# Mutating a nanobody at its interface with a SnoaL-like protein

The target is a SnoaL-like domain-containing protein from Cellvibrionales.

Target sequence: MSKEARDRKTLDDIYAAFFAGDFEKWMSYWDENSVVREAKTLPYGGVHKGPEEIRVLAEKMGGLYSEFKIDFDGVFGDDDKLVALGTCICTGRATGKSASFSFAEAWVFNNDKVVEVTAIYGDTALMNSIL

Starting nanobody (VHH), numbered sequentially along the chain: QVQLVESGGGLVQAGGSLKVSCAASGRGVNSLVMAWFRQAPGKEREFVSGINSNGITRYADSVKGRFTISRDNTKNTVSLQMDSLKPEDTAVYYCAALKGKFLFGLPPEYIDYWGQGTQVTVSS

Predicted structure:
Amino acid sequence: MSKEARDRKTLDDIYAAFFAGDFEKWMSYWDENSVVREAKTLPYGGVHKGPEEIRVLAEKMGGLYSEFKIDFDGVFGDDDKLVALGTCICTGRATGKSASFSFAEAWVFNNDKVVEVTAIYGDTALMNSIL
Amino acid sequence: QVQLVESGGGLVQAGGSLKVSCAASGRGVNSLVMAWFRQAPGKEREFVSGINSNGITRYADSVKGRFTISRDNTKNTVSLQMDSLKPEDTAVYYCAALKGKFLFGLPPEYIDYWGQGTQVTVSS
């Protein structure tokens, strides 16, 4: 199995854990070397390094969204990087409002752990307006 | 409107077991995340365990391996089986519910519905 094929399987499992709300499984993919980059204007924006900061990030997202879905167009890449593309549909917990916008996440893996993920959203102003 | 009523609290010796239950009533209760929180005297209310509508569970590190959360959607109940109890588990245990599927950290301010609480006391 190529690195790309292994990484695609790992990524599928990560997204499945996220959509199932399986926090323990989702957290298992992060270690002390992991970096999550979120758009700076979001309430959880910036760079999150290591399991503790990523746990705090996940907790904050759980409080901000009652729904966070992705309608995937596909996952593209090679042994070095995978990029998931699609459309986010999310609902703000406090407002009850929903929004739809373009979505991309760029992922780098080492074995079964995430080295880096960068989240890119087509409309962070719209995202903030529903929170 | 959702209502949550806890039962099953009491006094138990350290090392013993106790089961607390929460009866949920109202529209849409089967689609909620259900959780247990606890509050010891002089402390903040803290997350203990949660279970979503798909049966996915989460536990606070302090109770992992000793407590088991379960859900019965036919009776609209959620239960917490507490084994190997310690004096530091003494607290009022609150049933909680919220919309959504995320069992990512659930600070009390995000909870939509609370029960009245049931006292659990673990004697040394």

All structures and binding effects described here come from computational prediction, not from measurement.

## The target's aromatic patch and its acidic edges

Assuming the binder acquires F104K, the complex is predicted to be far less stable than with the starting design, our initial reference. Phe104, in the binder's CDR3 loop, rests against target Phe18, Phe23, Trp26 and Ala58. With lysine there, the binder cannot be placed reliably on the target. The likely reason is that this nonpolar, largely aromatic patch suits a ring and offers little to compensate for burying a charge.

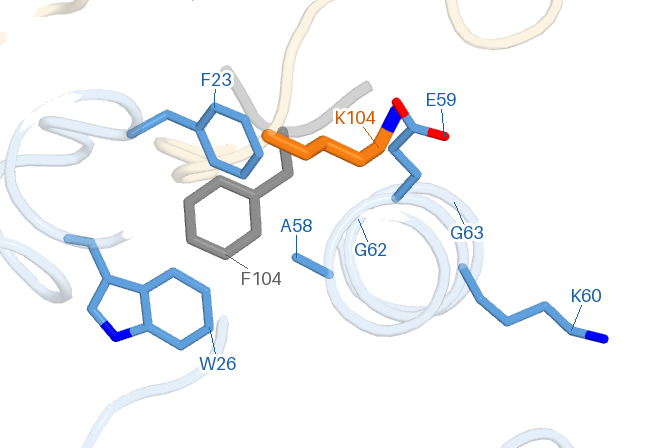
Close-up of F104K, with the old side chain in gray, the new one in orange and target residues, including Phe23, Trp26 and Ala58, in blue. Dashes in these pictures mark polar contacts in a single prediction; the text counts only contacts that most of the models share.

I56K/K99E/F104M, within the binding region, is predicted to disfavor binding. In the reference, Ile56 of CDR2 lies against target Asp22, the backbone of binder Lys99 hydrogen-bonds to target Arg93, and binder Phe104 occupies the aromatic patch. Both new charges look complementary to their target neighbors, yet no dependable binding mode emerges. Losing the ring may outweigh any attraction gained, but the effects of the mutations cannot be separated.

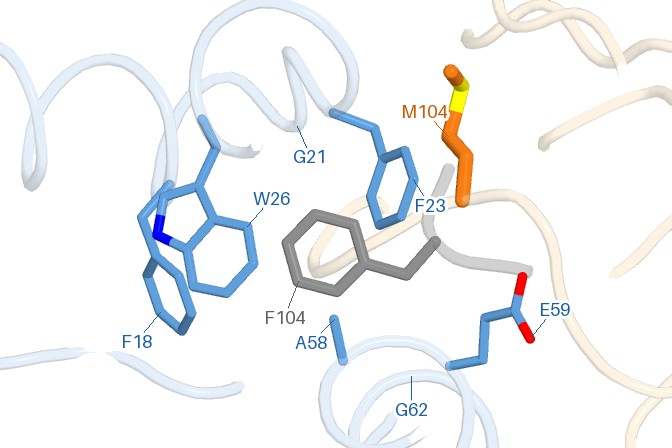
The F104M mutation beside target Phe18, Phe23, Trp26 and Ala58.

Assessed for binding, the G105L variant is predicted to hold the target less strongly than the reference. Gly105 in CDR3 only grazes target Glu59, and the leucine variant's position on the target is uncertain. Glycine fits tight spaces and allows backbone angles that other residues resist, so it may matter here despite making so little contact.

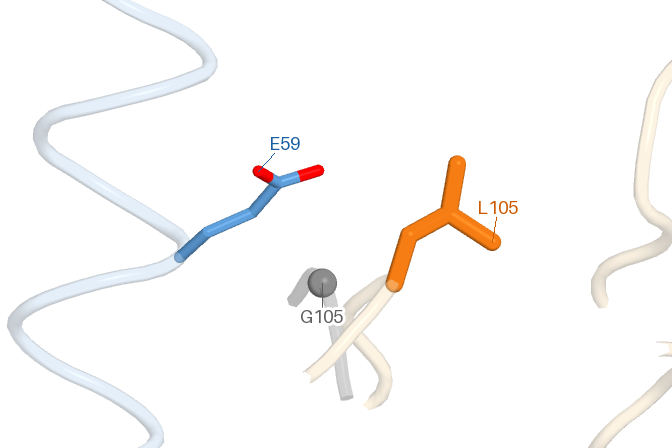
The G105L mutation beside target Glu59.

Should the binder carry Y59F, its predicted affinity holds roughly steady. This CDR2 residue makes only marginal contact with target Glu24, whether it is tyrosine or phenylalanine. The hydroxyl group that distinguishes the two therefore seems to contribute little. The starting design remains the reference.

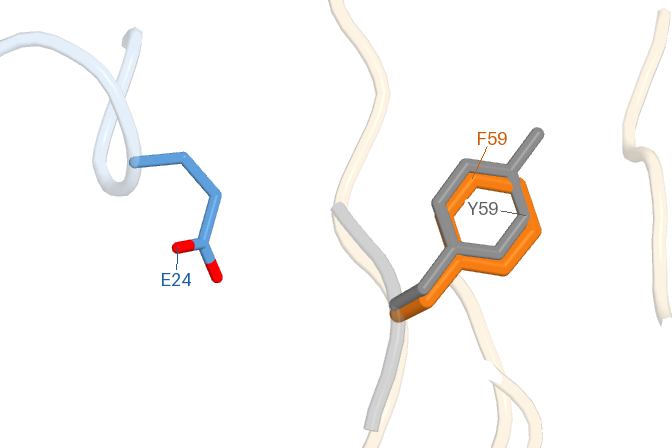
The Y59F mutation beside target Glu24.

## CDR3 near target Gly62, Gly63 and Arg93

Introducing G100N/F102M/Y110D into CDR3 decreases the predicted affinity. In the reference, binder Gly100 brushes target Ser66 and Arg93, binder Phe102 nestles against target Phe18, Gly62 and Phe68, and binder Tyr110 covers target Gly63. The variant's modelled complex is too uncertain to show what replaces these contacts. Removing two aromatic rings could cost packing, and replacing glycine could strain the loop, but no single mutation can be blamed.

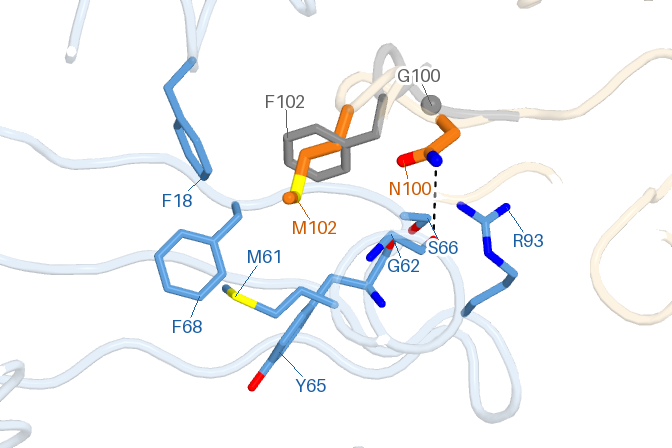
The G100N and F102M mutations with target Phe18, Gly62, Ser66, Phe68 and Arg93.

If the binder acquires G100K, the complex is expected to be less stable. The light contact of binder Gly100 with target Ser66 and Arg93 gives way to a poorly defined binding mode. A long, positive side chain might crowd this spot or be repelled by target Arg93, or the loop may simply need the flexibility of glycine.

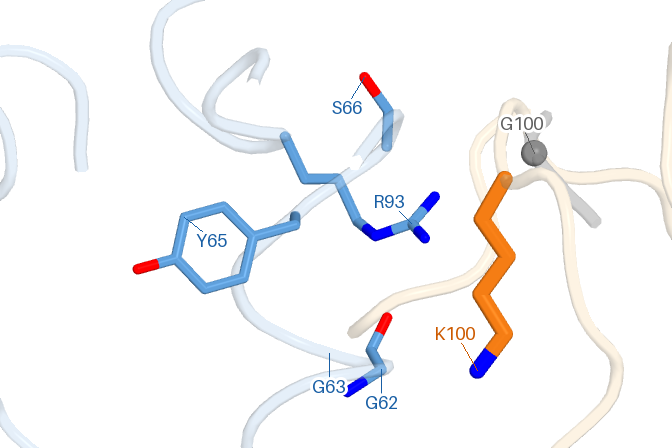
The G100K mutation with target Gly62, Ser66 and Arg93.

Y110L, in CDR3, is predicted to disfavor binding. Binder Tyr110 lies over target Gly63, where the absence of a side chain exposes backbone that a flat ring can cover. Leucine is shorter and branched, and gives no trustworthy arrangement of the complex. Ring shape may thus count for more than hydrophobicity alone, which also fits the earlier variant containing Y110D. The reference is still the starting design.

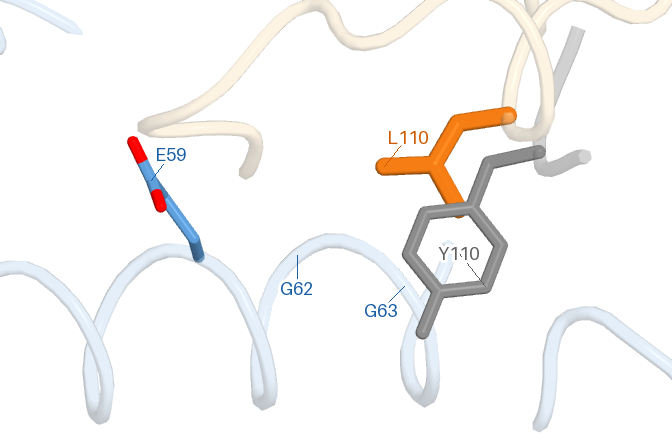
The Y110L mutation with target Glu59, Gly62 and Gly63.

When L32F/L98R/K101M is assessed, the variant is predicted to bind more strongly than the reference. Position 32 in CDR1 has no consistent target contact before or after. In CDR3, Leu98 scarcely reaches target Arg93, whereas Arg98 packs against it. This brings like charges together, although the flat ends of arginine side chains can stack despite their repulsion. Binder Met101 settles against target Ala20, where Lys101 only skims the surface, plausibly a better match for a nonpolar spot.

Elsewhere, binder Ile56 gains packing with target Ala20, binder Phe102 reaches target Gly21, and the backbone of binder Gly105 hydrogen-bonds to target Glu59. The gain belongs to the mutations as a group, and all three are carried into the new reference.

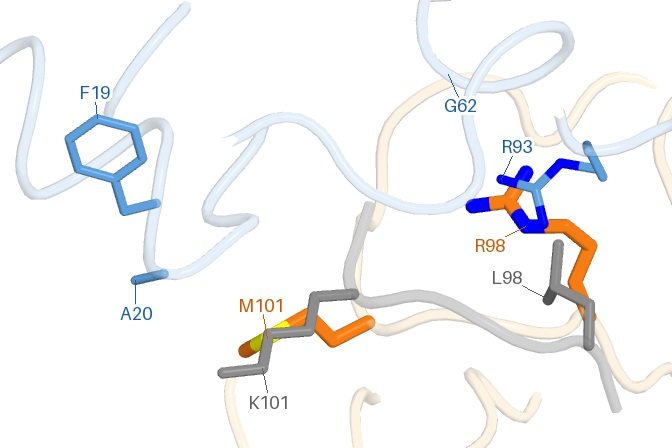
The L98R and K101M mutations with target Phe19, Ala20, Gly62 and Arg93.

## Along CDR3, from target Glu59 to Gly21 and Arg93

Should the binder also carry P107D, its predicted affinity rises. Pro107 in CDR3 leans on target Glu59, while Asp107 makes no lasting contact, so the local contacts do not explain the gain. Removing a rigid proline may let the loop settle differently. Binder Lys99 now packs against target Arg93 and hydrogen-bonds to that residue's backbone, giving up the bond made by its own backbone. Binder Phe102 exchanges packing on target Gly21 for Gly62, and binder Tyr59 loses a backbone hydrogen bond to target Glu24. This variant becomes the reference.

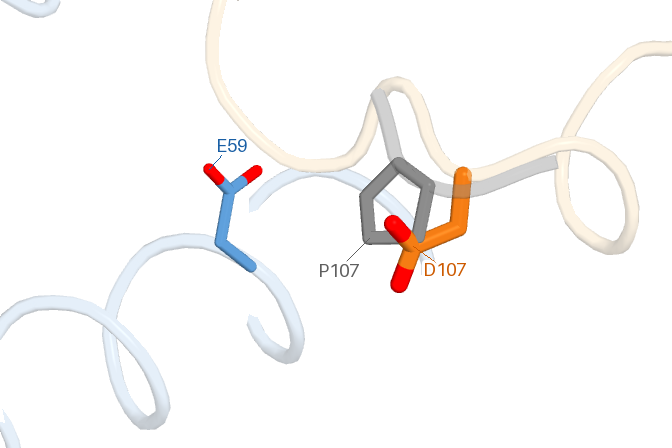
The P107D mutation beside target Glu59.

Introducing L103T into CDR3 lowers the computed affinity. Binder Thr103 keeps the backbone-to-backbone hydrogen bond that Leu103 makes with target Gly21, and adds bonds to the backbone of target Gly21 and Phe23. However, binder Ile56 loses its packing on target Ala20, and binder Lys99 returns to its earlier backbone bond with target Arg93, losing its packing there. Binder Phe102 regains target Gly21. New hydrogen bonds must repay the cost of displacing water, and these may not also cover the lost packing. Leu103 stays.

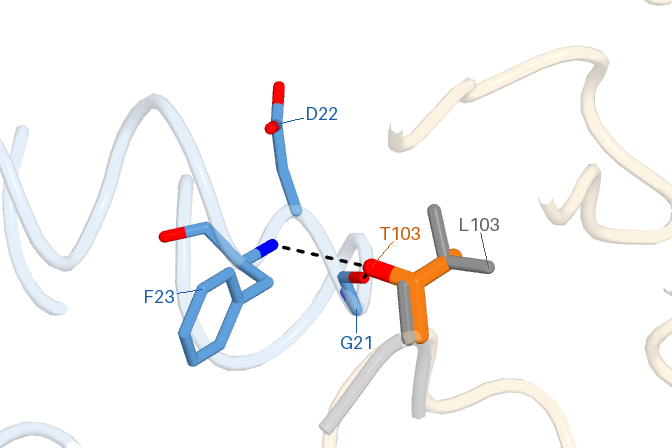
The L103T mutation with target Gly21, Asp22 and Phe23.

Assuming the binder acquires R98Y, the modelled complex is far less stable. Binder Arg98 lies against target Arg93, and with tyrosine no reliable placement is found. An aromatic ring can pair well with arginine, and it would remove the repulsion, so charge alone is a poor guide here. The reach or flexibility of Arg98 may be what matters, and it is retained.

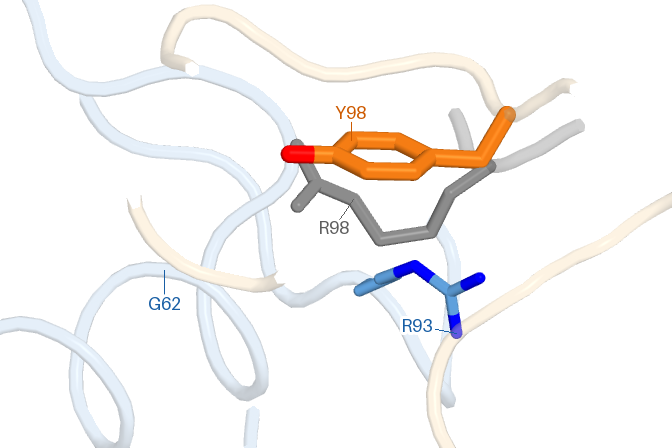
The R98Y mutation with target Gly62 and Arg93.

F104P, in the middle of CDR3, is predicted to disfavor binding strongly. Proline still touches target Phe23 and Ala58 and adds Glu59, but it does not reach target Phe18 or Trp26. Binder Ile56 and Lys99 also lose their packing on target Ala20 and Arg93, respectively. Proline probably underfills the patch while constraining the backbone. Together with the lysine and methionine variants, this points to a need for a large aromatic side chain, and the reference keeps Phe104.

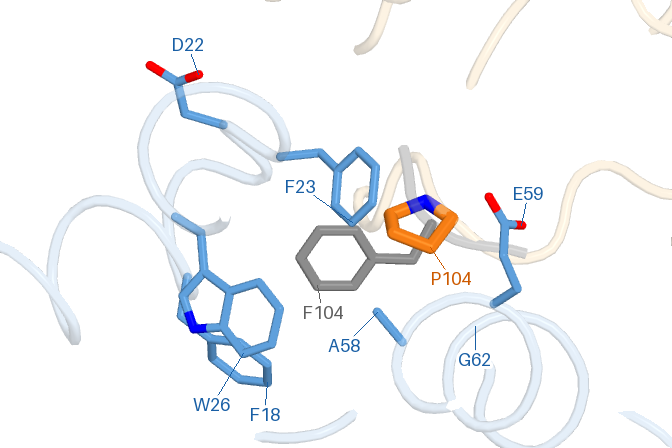
The F104P mutation with target Phe18, Phe23, Trp26, Ala58 and Glu59.

## Binder position 102 and the contacts around target Glu59

Evaluated for binding, the F102D variant is predicted to hold the target more strongly than the reference. Phe102 in CDR3 sits against target Phe18, Gly62, Tyr65 and Phe68. Aspartate gives up that packing, touches target Gly21 and forms a salt bridge with target Arg93. Its negative charge may also ease the close approach of binder Arg98 to that arginine.

Binder Tyr59 and Lys99 recover their backbone hydrogen bonds to target Glu24 and Arg93, respectively. Lys99 gives up its other contacts with that arginine, and binder Met101 no longer packs against target Ala20. A well-placed charge appears to outweigh the lost packing, and this variant becomes the reference.

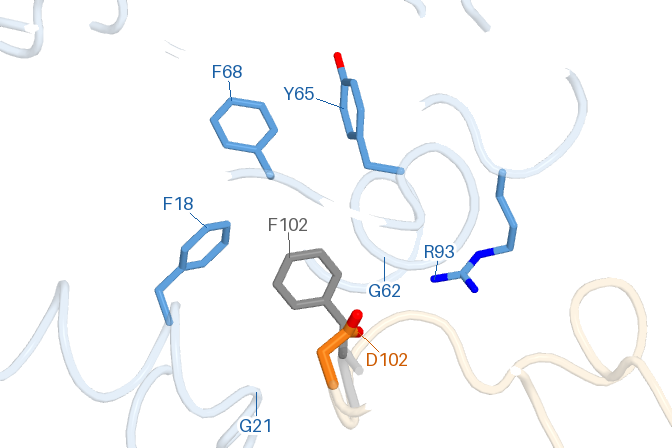
The F102D mutation with target Phe18, Gly21, Gly62, Tyr65, Phe68 and Arg93.

Should the binder carry R98L/D102F/L103F, its predicted affinity falls sharply. Binder Leu98 hardly reaches target Arg93, and binder Phe102 trades the salt bridge for packing on target Phe18, Met61 and Gly62. Binder Phe103 loses the backbone pairing with target Gly21 and only grazes the surface. The backbone bonds from binder Tyr59 and Gly105 to target Glu24 and Glu59 also disappear, as does the contact of binder Phe104 with target Asp22. These scattered losses suggest a poorly seated loop, though each mutation's share is unknown. None is kept.

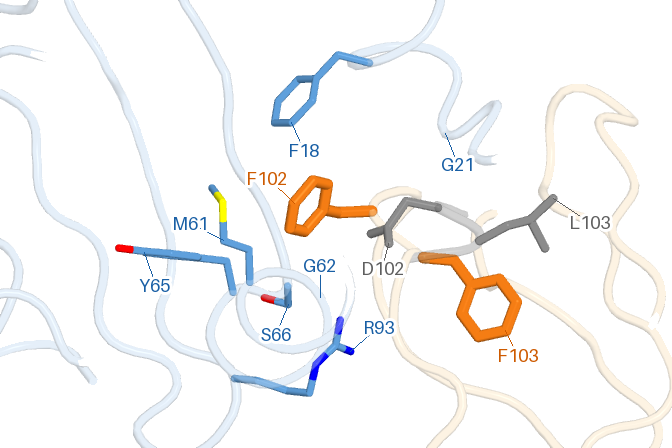
The D102F and L103F mutations with target Phe18, Gly21, Met61, Gly62 and Arg93.

Introducing R58G/Y59R/G105E greatly decreases the expected affinity. In the reference, Arg58 of CDR2 rests on target Phe23 and forms a salt bridge with target Glu59, despite the nearby positive charge of target Arg55. Binder Tyr59 and Gly105 supply backbone hydrogen bonds to target Glu24 and Glu59. The variant has no well-defined binding mode. Removing the positive partner of target Glu59 while adding an acid beside it is a plausible cause, but no mutation is tested alone. The reference is unchanged.

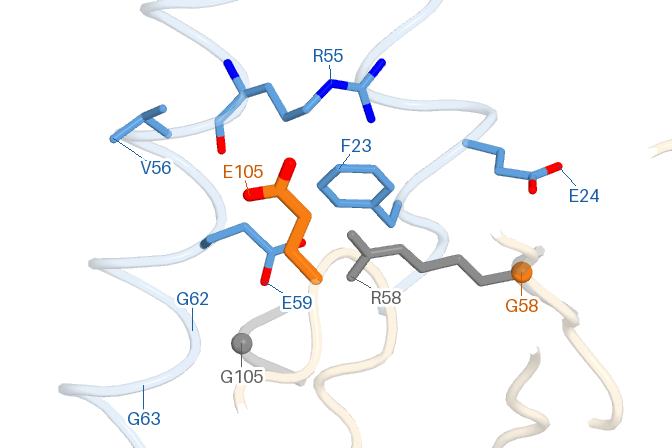
The R58G and G105E mutations, with the variant laid onto the reference's pose, near target Phe23, Glu24, Arg55 and Glu59.

If the binder acquires D102V, the complex is predicted to be far less stable. Valine keeps the contact with target Gly21 but cannot form the salt bridge with target Arg93. Binder Met101 regains target Ala20, while binder Tyr59 loses its bond to target Glu24 and binder Phe104 loses its packing on target Gly21 and Asp22. Valine offers neither the charge of aspartate nor the broad packing of phenylalanine, which probably explains the drop. Asp102 stays.

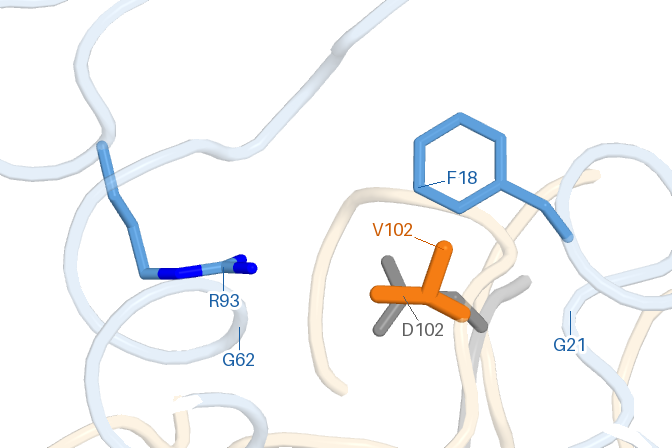
The D102V mutation with target Phe18, Gly21, Gly62 and Arg93.

## The interface as a whole

The best design carries L32F/L98R/K101M/F102D/P107D and is predicted to bind far better than the starting nanobody.

Final sequence: QVQLVESGGGLVQAGGSLKVSCAASGRGVNSFVMAWFRQAPGKEREFVSGINSNGITRYADSVKGRFTISRDNTKNTVSLQMDSLKPEDTAVYYCAARKGMDLFGLDPEYIDYWGQGTQVTVSS

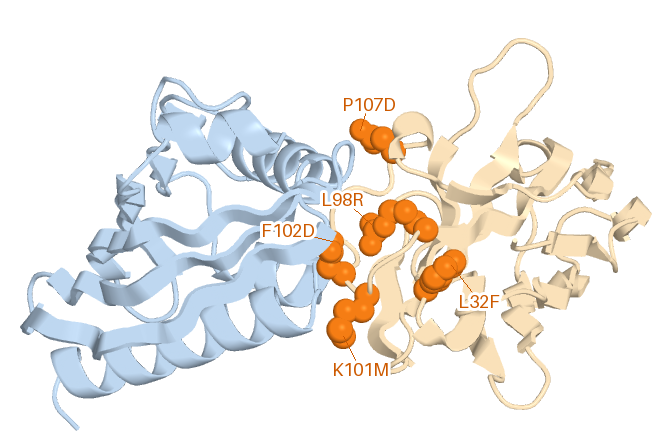
The final complex, with the target in pale blue, the binder in pale orange and the side chains that differ from the start as orange spheres.

The predictions favor a binder that works mainly through CDR3, with Phe104 on the target patch around Phe23, Trp26 and Ala58, Asp102 paired with target Arg93, and the ring of Tyr110 over target Gly63. They also favor arginine at binder position 98 and aspartate over proline at 107, even though each ends up near a like charge. Binder Phe32 and Met101 belong to a favorable combination, but their individual value is unknown.

Backbone hydrogen bonds support these side chains, from binder Lys99 to target Arg93, from binder Leu103 to target Gly21, and from binder Gly105 and Leu106 to target Glu59. Outside CDR3, the modelled interface pairs the positive binder residues Arg58 and Lys64 with target Glu59 and Glu24, while binder Asn52 and Ile56 meet target Ala20 and Asp22. Binder position 59 accepts tyrosine or phenylalanine, at least in the starting design.

On the binder, the predictions argue against losing the aromatic rings at 104 and 110, placing large side chains at Gly100 or Gly105, or exchanging Arg98 for tyrosine or Asp102 for valine. They also favor leucine over threonine at 103, where extra hydrogen bonds come with weaker predicted binding.